Recognition of ferrous iron transport protein A by an antibody Fv

The target is ferrous iron transport protein A from Spirochaetota: MSLEALEKGKRAVVARIEGGLYAREKLLELGVVPGVPVRKLQGGRNGTVLVEVLGSQVMIGHGLAAKVMLG

The starting binder is an antibody Fv: VH: EVQLVESGAEVKKPGSSVKVSCMASGGSFRLSIISWVRQAPGQGLEWMGGILIIKGITNYAQKFQGRVTITADASTSTVYMELSSLRSEDTAVYYCARETDLYSPDTWTFGMGVWGQGTTVTVSS VL: QSALTQPASLSGSPGQSITISCSGSSSDVGSLKLLSWYQQHPGKAPKLIIYDVSKRPSGVSDRLSGSKSGTTASLTISGLQAEDEADYYCSSVAGPFATVFGGGTKLTVL

Predicted starting complex, target first:
């Protein structure tokens, strides 16, 4: 299940990132890495996902959110 | 091929500090999470802390909070673990391990798949 | 005191199957998220043998398999061989890139 598909308000731990080096680097800069917990605050209606990660709120594009696989 | 090479064995007195190094070769250092895990003689594995290299963010096990410091030097691809106020129960083998060891072009996942050889630290008077 | 409980020791005979359990003892680790298993021979660093509950890294024998039911994960080793004699640790995610290990299981092959 991807971060894109995660239900609003739910928490999960990032299991893996399915994507090339650019996707990894973008997600790393936001703190979205394997082993890190995330909570979805708002989902997907406008093509972006709002998540809480490492004490911050970050906006993640729909395409990148689909590459974040949850455990 | 990813490898982690740790610094040599240390003998320390109580109350002193030790700084163990872990040099990474192969793969992308900045895309890594490096953990430190210790093992006292005859005992199990104990996670001490880890560092997300790209952001320089650390997290430490509560037991070691205030005594352990993990740092990284990207120019030398080296991570350091410093443990202060040493006691005899800190005698252990100290391992570094890479939690993002898979250098697949399409997948990055969780697991300590690459380990250093271990550094023996002996604390005695 | 570990939040992941393993039996301290187990033994088996060559050719048998054995199962090592790993149970979460608190709600944080009871879900056994990103559960991994490590094998450690005497004098050696641990080796990752199972990740994400049931997946094997390249080069790990298919005699080793992992599973989870509820708050208990299991490592099963079929066709026991002398080389399987080692210490085994489970581990789970316990926070931001924080890991907790089980107490370890010494497996003896008799």
């Amino acid at each position: 299940m991807s971060l894109e598909a995660l239900e609003k308000g739910k928490r999960a731990v990032v299991a893996r990132i399915e994507g090339g080096l650019y996707a990894r680097e973008k997600l790393l800069e936001l703190g979205v890495v394997p082993g890190v917990p995330v909570r979805k605050l708002q989902g997907g209606r406008n093509g972006t996902v709002l998540v809480e990660v490492l004490g911050s709120q970050v906006m993640i594009g729909h395409g990148l959110a689909a590459k974040v696989m949850l455990g | 091929e990813v490898q982690l090479v740790e610094s040599g064995a240390e003998v320390k007195k109580p109350g002193s500090s030790v700084k163990v190094s872990c040099m990474a070769s192969g793969g992308s250092f900045r895309l890594s999470i490096i953990s430190w895990v210790r093992q006292a003689p005859g005992q199990g594995l104990e996670w001490m802390g880890g560092i997300l290299i790209i952001k320089g963010i650390t997290n430490y096990a509560q037991k070691f909070q205030g005594r352990v410091t993990i740092t990284a030097d990207a120019s030398t691809s080296t991570v350091y673990m410093e443990l202060s106020s040493l006691r005899s129960e800190d005698t252990a083998v100290y391992y570094c391990a890479r939690e993002t060891d898979l250098y697949s072009p399409d997948t990055w996942t969780f697991g300590m798949g690459v380990w250093g050889q271990g550094t023996t630290v002996t604390v005695s008077s | 005191q570990s939040a992941l409980t393993q039996p301290a020791s187990l033994s088996g005979s060559p050719g048998q199957s054995i199962t090592i359990s790993c149970s979460g003892s608190s709600s944080d680790v009871g879900s056994l998220k990103l559960l991994s298993w490590y094998q450690q021979h005497p004098g050696k660093a641990p080796k990752l043998i199972i990740y994400d509950v049931s997946k094997r890294p390249s080069g790990v024998s298919d005699r080793l398999s992992g599973s989870k039911s509820g708050t208990t994960a299991s490592l099963t080793i079929s066709g026991l061989q002398a080389e399987d004699e080692a210490d085994y640790y489970c581990s789970s995610v316990a926070g931001p890139f924080a890991t907790v290990f089980g107490g370890g299981t010494k497996l003896t092959v008799l």

The site combines a helical face carrying R24, E25, L28 and E29, a strand running from V13 to E18, and a largely nonpolar stretch from V33 to P37. Target residues have no prefix, while H: and L: mark the binder's heavy and light chains, each numbered sequentially. All structures here are computed, as is every judgment of whether a mutation strengthens, weakens or maintains binding.

At the outset, CDR-H3 hydrogen-bonds to the strand and lays H:W108 between it and the helix. CDR-H1 and CDR-H2 meet the helix, and the light chain covers V13, A15, V36 and P37. Each round mutates the baseline, the best design so far.

Round 1 combines T to D at position H:107 with K to I at L:33, and is predicted to be neutral. In CDR-H3, the threonine rests on R16 and hydrogen-bonds to R24 through its backbone. Aspartate instead forms a salt bridge with R16, but lies near the like charge of E18, and H:D106 loses its backbone bond to G19. These effects may cancel. In CDR-L1, isoleucine touches V13 as lysine does.

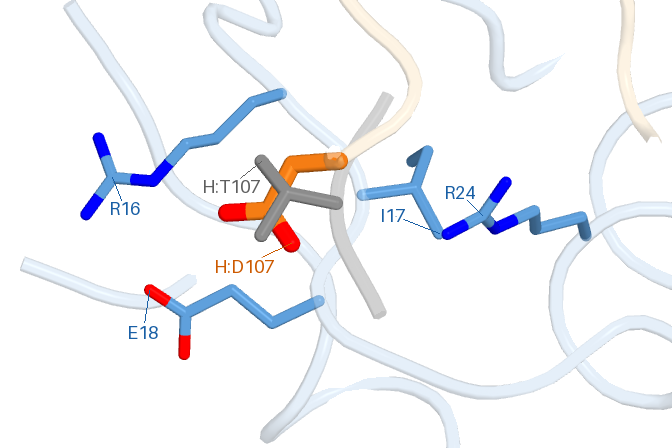
T to D at H:107 near R16, E18 and R24, with the old side chain gray, the new one orange and target residues blue. The close-ups each come from a single predicted structure, whose polar contacts are dashed; the text follows the consensus of the predictions, so the two can differ.

Round 2 makes I to V at H:54 and P to Q at H:105, again with a neutral prediction. The smaller valine in CDR-H2 still reaches L28 and E29. Residue H:105, which only grazes the target as proline, gains a backbone hydrogen bond to R24 while H:S104 loses one, apparently an even trade.

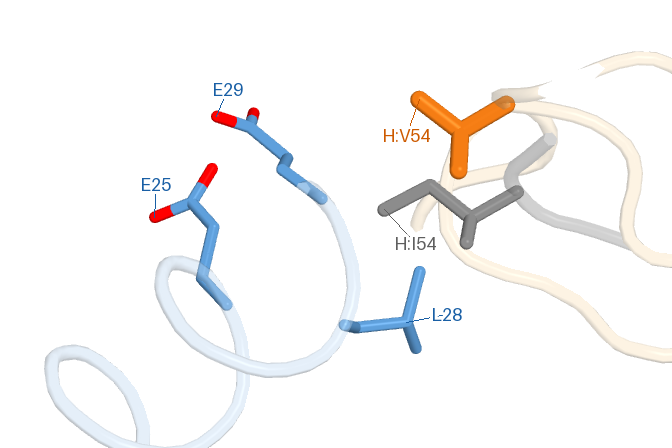
I to V at H:54, beside E25, L28 and E29.

In round 3, L to I at H:102 and F to N at H:110 are together predicted to be neutral. These CDR-H3 mutations give up a faint contact with R24 and most of the packing on P34 and G35, and H:S104 loses its bond to R24. That such losses are tolerated suggests the phenylalanine ring contributes little.

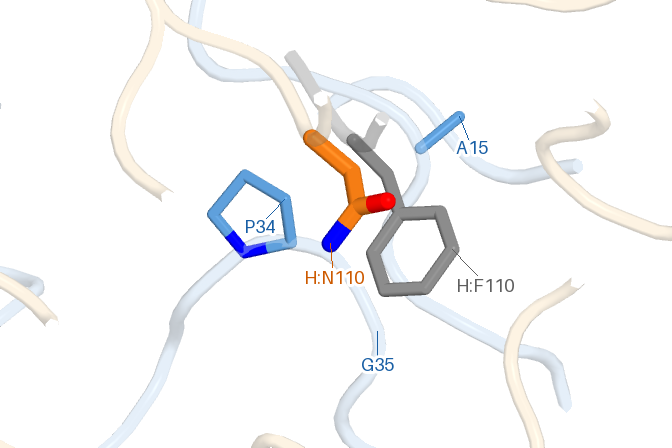
F to N at H:110, with A15, P34 and G35.

Round 4, T to N at H:109 alone, is also predicted to be neutral. Asparagine stays against R16 but lacks the threonine's hydrogen bond to the A15 backbone, so that bond seems dispensable.

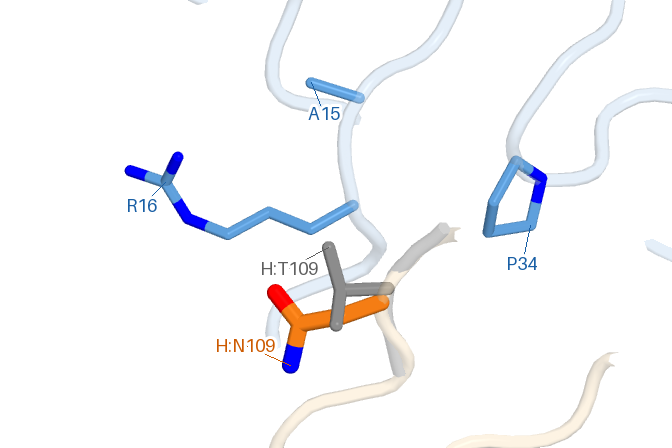
T to N at H:109, near A15, R16 and P34.

Round 5 pairs R to Y at H:30 with L to G at L:34, and is predicted to be deleterious. Tyrosine in CDR-H1 cannot replace the arginine's salt bridge to E25, and glycine in CDR-L1 has no side chain to cover V13 and A15. The salt bridge from L:D52 to R16 also goes, and new heavy-chain contacts with R24, L28 and L54 apparently fail to compensate. Either mutation could be responsible.

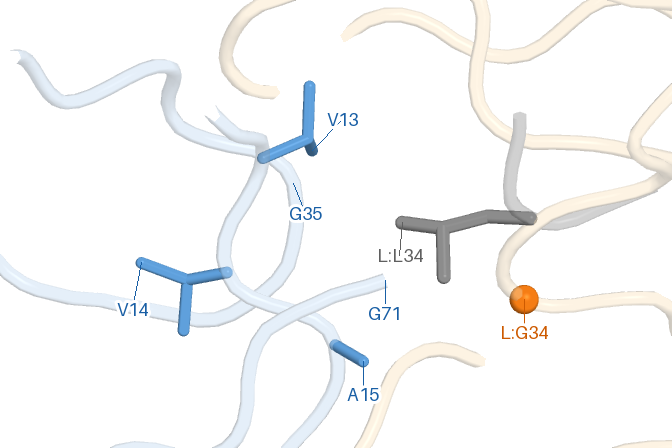
L to G at L:34, facing V13, A15 and G35.

Round 6 introduces W to F at H:108 and K to Y at L:33. The pair is predicted to be beneficial and becomes the baseline. Phenylalanine retains the backbone pairing with I17 and the packing on I17, R24, L28 and P34, giving up V33. The tyrosine touches G71 rather than V13, and L:P96 leaves P37. A smaller ring may suit this largely nonpolar hollow, but the contacts show no obvious gain, and neither mutation can be credited alone.

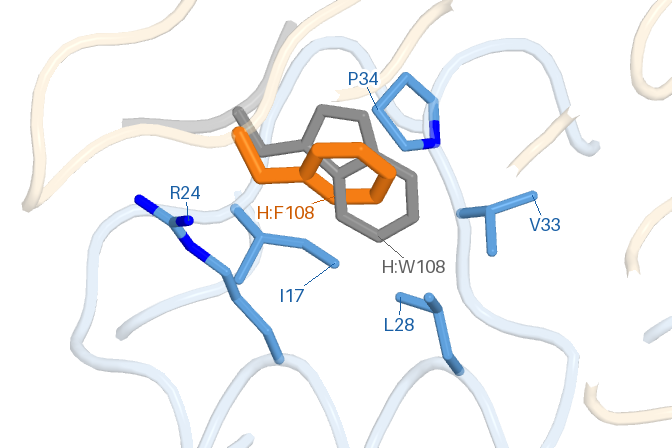
W to F at H:108, among I17, R24, L28, V33 and P34.

In round 7, K to R at H:55 with G to F at L:95 is predicted to be strongly deleterious. The CDR-H2 lysine lies against E29 and hydrogen-bonds to its backbone, whereas arginine bonds to the backbone of L30. In CDR-L3, phenylalanine adds packing on R11, V13 and P37 where glycine only skims G35, but L:F97 loses V36. The added bulk may displace the loop, or the lysine's fit may be hard to replace.

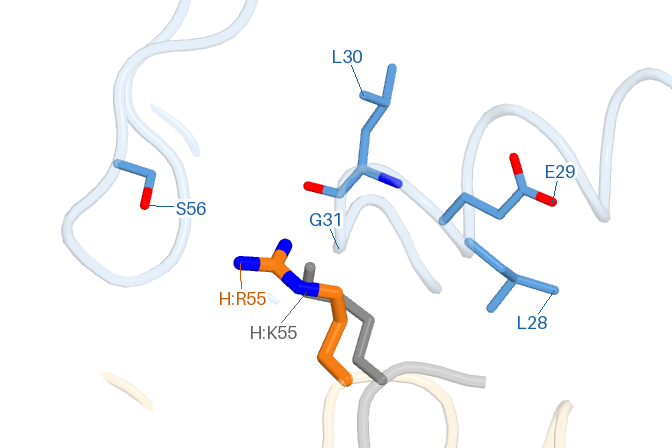
K to R at H:55, near E29, L30 and G31.

Round 8 tries P to D at H:105 and P to A at L:96, a combination predicted to be neutral. Aspartate loses the backbone bond to R24 that proline makes in this baseline, and alanine only brushes L54, on which proline rests. L:F97 exchanges packing on V36 for a backbone bond to G35. Neither proline appears essential.

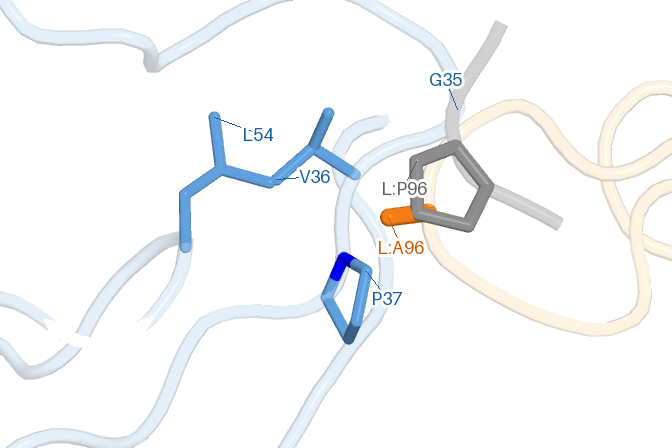
P to A at L:96, with G35, V36, P37 and L54.

For round 9, I to E at H:54 and L to Y at L:34, the prediction is strongly deleterious. Glutamate abandons L28 and puts a negative charge beside E29, while H:R30 loses its salt bridge to E25. Tyrosine stays on A15 and adds a hydrogen bond to its backbone, and some packing is gained elsewhere. Charge repulsion is a plausible cause, although the tyrosine's bulk may also count.

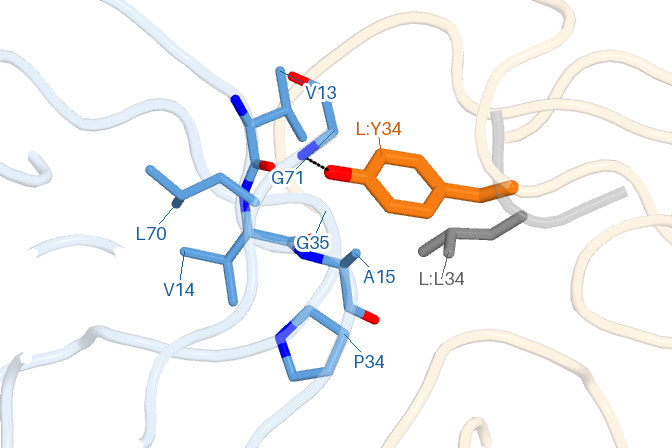
L to Y at L:34, near V13, A15, P34 and G35.

Round 10 makes only F to L at H:110, which is predicted to be beneficial and joins the baseline. Both side chains lie on P34, and L:F97 loses contact with V36, so the contacts do not explain the gain. Given the tolerance of asparagine in round 3, leucine may simply supply nonpolar contact without an unneeded ring.

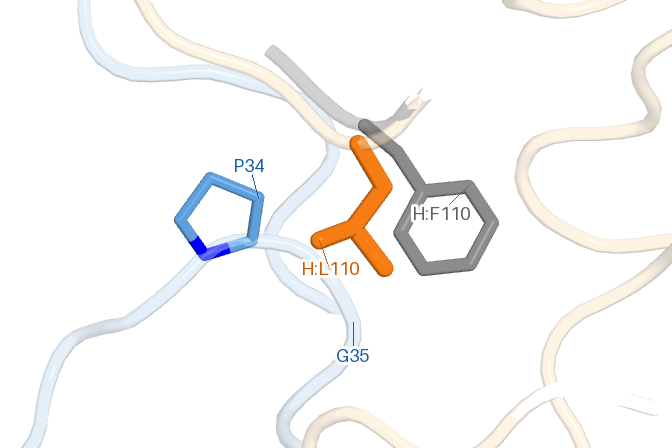
F to L at H:110, beside P34 and G35.

Round 11, L to F at H:52 with D to Y at H:101, is predicted to be neutral. The CDR-H2 phenylalanine reaches L28 as well as V33, and L:Y33 gains hydrogen bonds to the backbone of V13 and V14. Against this, the CDR-H3 tyrosine forfeits the aspartate's salt bridge with R24, and H:I54, H:K55 and L:P96 each lose packing. Gains and losses seem to balance.

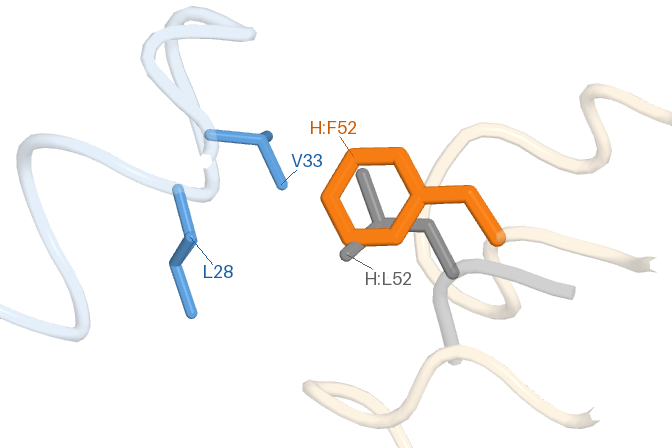
L to F at H:52, with L28 and V33.

In round 12, K to Y at H:55 is by itself predicted to be strongly deleterious. Tyrosine preserves the bond to the E29 backbone and packs against both L28 and E29. However, H:I54 loses those same residues, and H:R30 loses a salt bridge it has formed with E29. The ring probably crowds out its neighbours, while also removing a positive charge from an acidic patch. Charge alone may not suffice, since arginine is part of the deleterious pair in round 7.

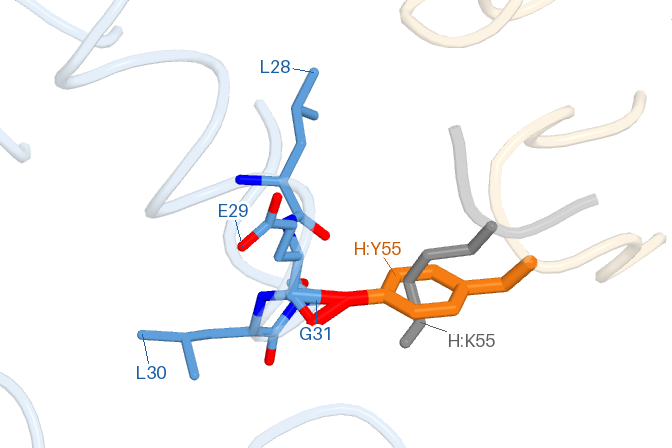
K to Y at H:55, near L28, E29, L30 and G31.

Round 13 changes K to N at L:55, in CDR-L2, and is predicted to be neutral. Lysine sits near the like charge of R16, while asparagine makes no lasting contact. Any repulsion relieved is presumably weak.

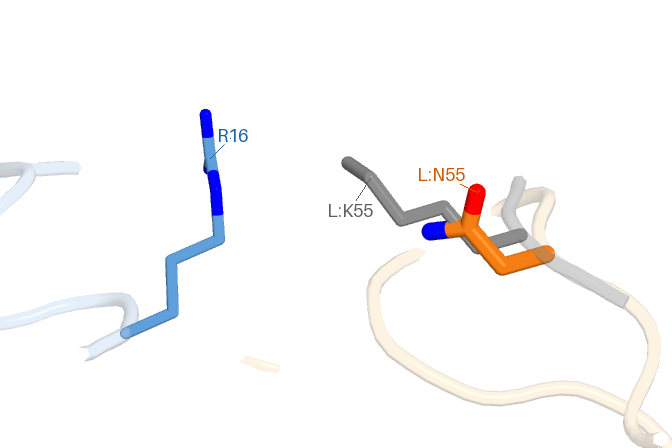
K to N at L:55, near R16.

Round 14 brings E to D at H:99 and T to N at H:100. Together they are predicted to be beneficial, and both enter the baseline. Neither position, at the base of CDR-H3, has a steady target contact before or after. Elsewhere, L:F97 gains packing on V36 and L54, while H:P105 loses its bond to R24 and H:F108 leaves P34. An indirect effect on loop shape is possible, but the contacts do not settle the cause.

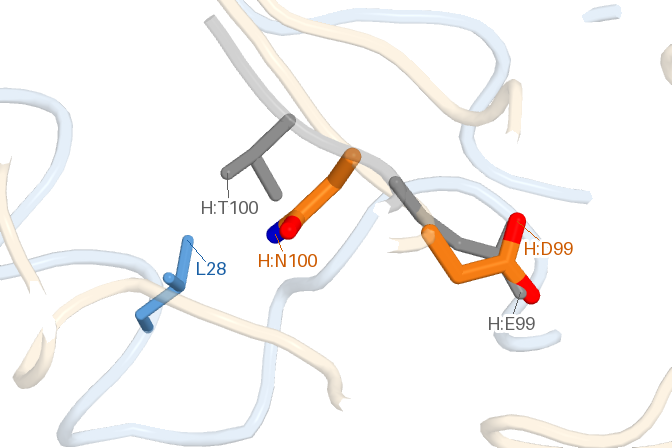
E to D at H:99 and T to N at H:100, with L28.

Round 15 combines I to V at H:54 with L to I at L:34, and is predicted to be strongly deleterious. Valine still meets L28 and E29, and isoleucine, like leucine, meets A15 and P34. Yet L:F97 loses V36 and L54, even as CDR-H3 regains contacts with R24 and P34. Because the valine is tolerated in round 2, suspicion falls on the β-branched isoleucine, although the baseline has changed since then.

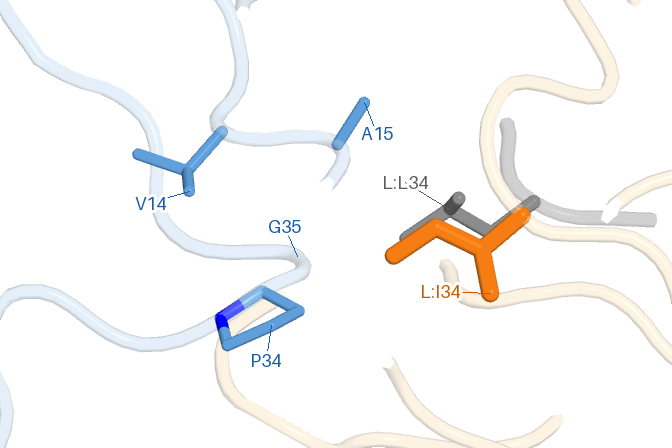
L to I at L:34, beside V14, A15, P34 and G35.

The best design is therefore that of round 14, carrying H:D99, H:N100, H:F108, H:L110 and L:Y33. It has a confidently modelled interface and is predicted to bind far better than the start: VH: EVQLVESGAEVKKPGSSVKVSCMASGGSFRLSIISWVRQAPGQGLEWMGGILIIKGITNYAQKFQGRVTITADASTSTVYMELSSLRSEDTAVYYCARDNDLYSPDTFTLGMGVWGQGTTVTVSS VL: QSALTQPASLSGSPGQSITISCSGSSSDVGSLYLLSWYQQHPGKAPKLIIYDVSKRPSGVSDRLSGSKSGTTASLTISGLQAEDEADYYCSSVAGPFATVFGGGTKLTVL

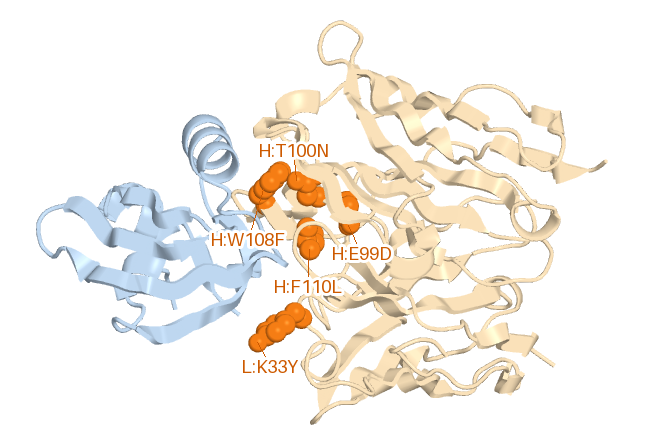
The final complex, with the target pale blue, the binder pale orange and side chains that differ from the start as orange spheres.

For this target, the predictions favor a nonpolar centre flanked by positive charge at the acidic part of the helix. The centre is an aromatic residue at H:108, backbone-paired with I17 and packed against R24 and L28, with leucine at H:110 on P34. Phenylalanine at H:108 is favored in company with L:Y33, as is the H:D99 and H:N100 pair behind the interface. Facing E25, L28 and E29, the preferred arrangement is arginine at H:30, an aliphatic residue at H:54 and lysine at H:55. On the light chain, it is leucine at L:34 over A15, with L:F97 against V36 and L54. Positions H:105, H:107, H:109, L:55 and L:96 appear more permissive.

The clearest thing the predictions disfavor is tyrosine at H:55. On the less certain evidence of paired mutations, they also argue against an acid at H:54, bulk at L:95, and replacing H:R30 or L:L34, even where the substitute adds contacts of its own.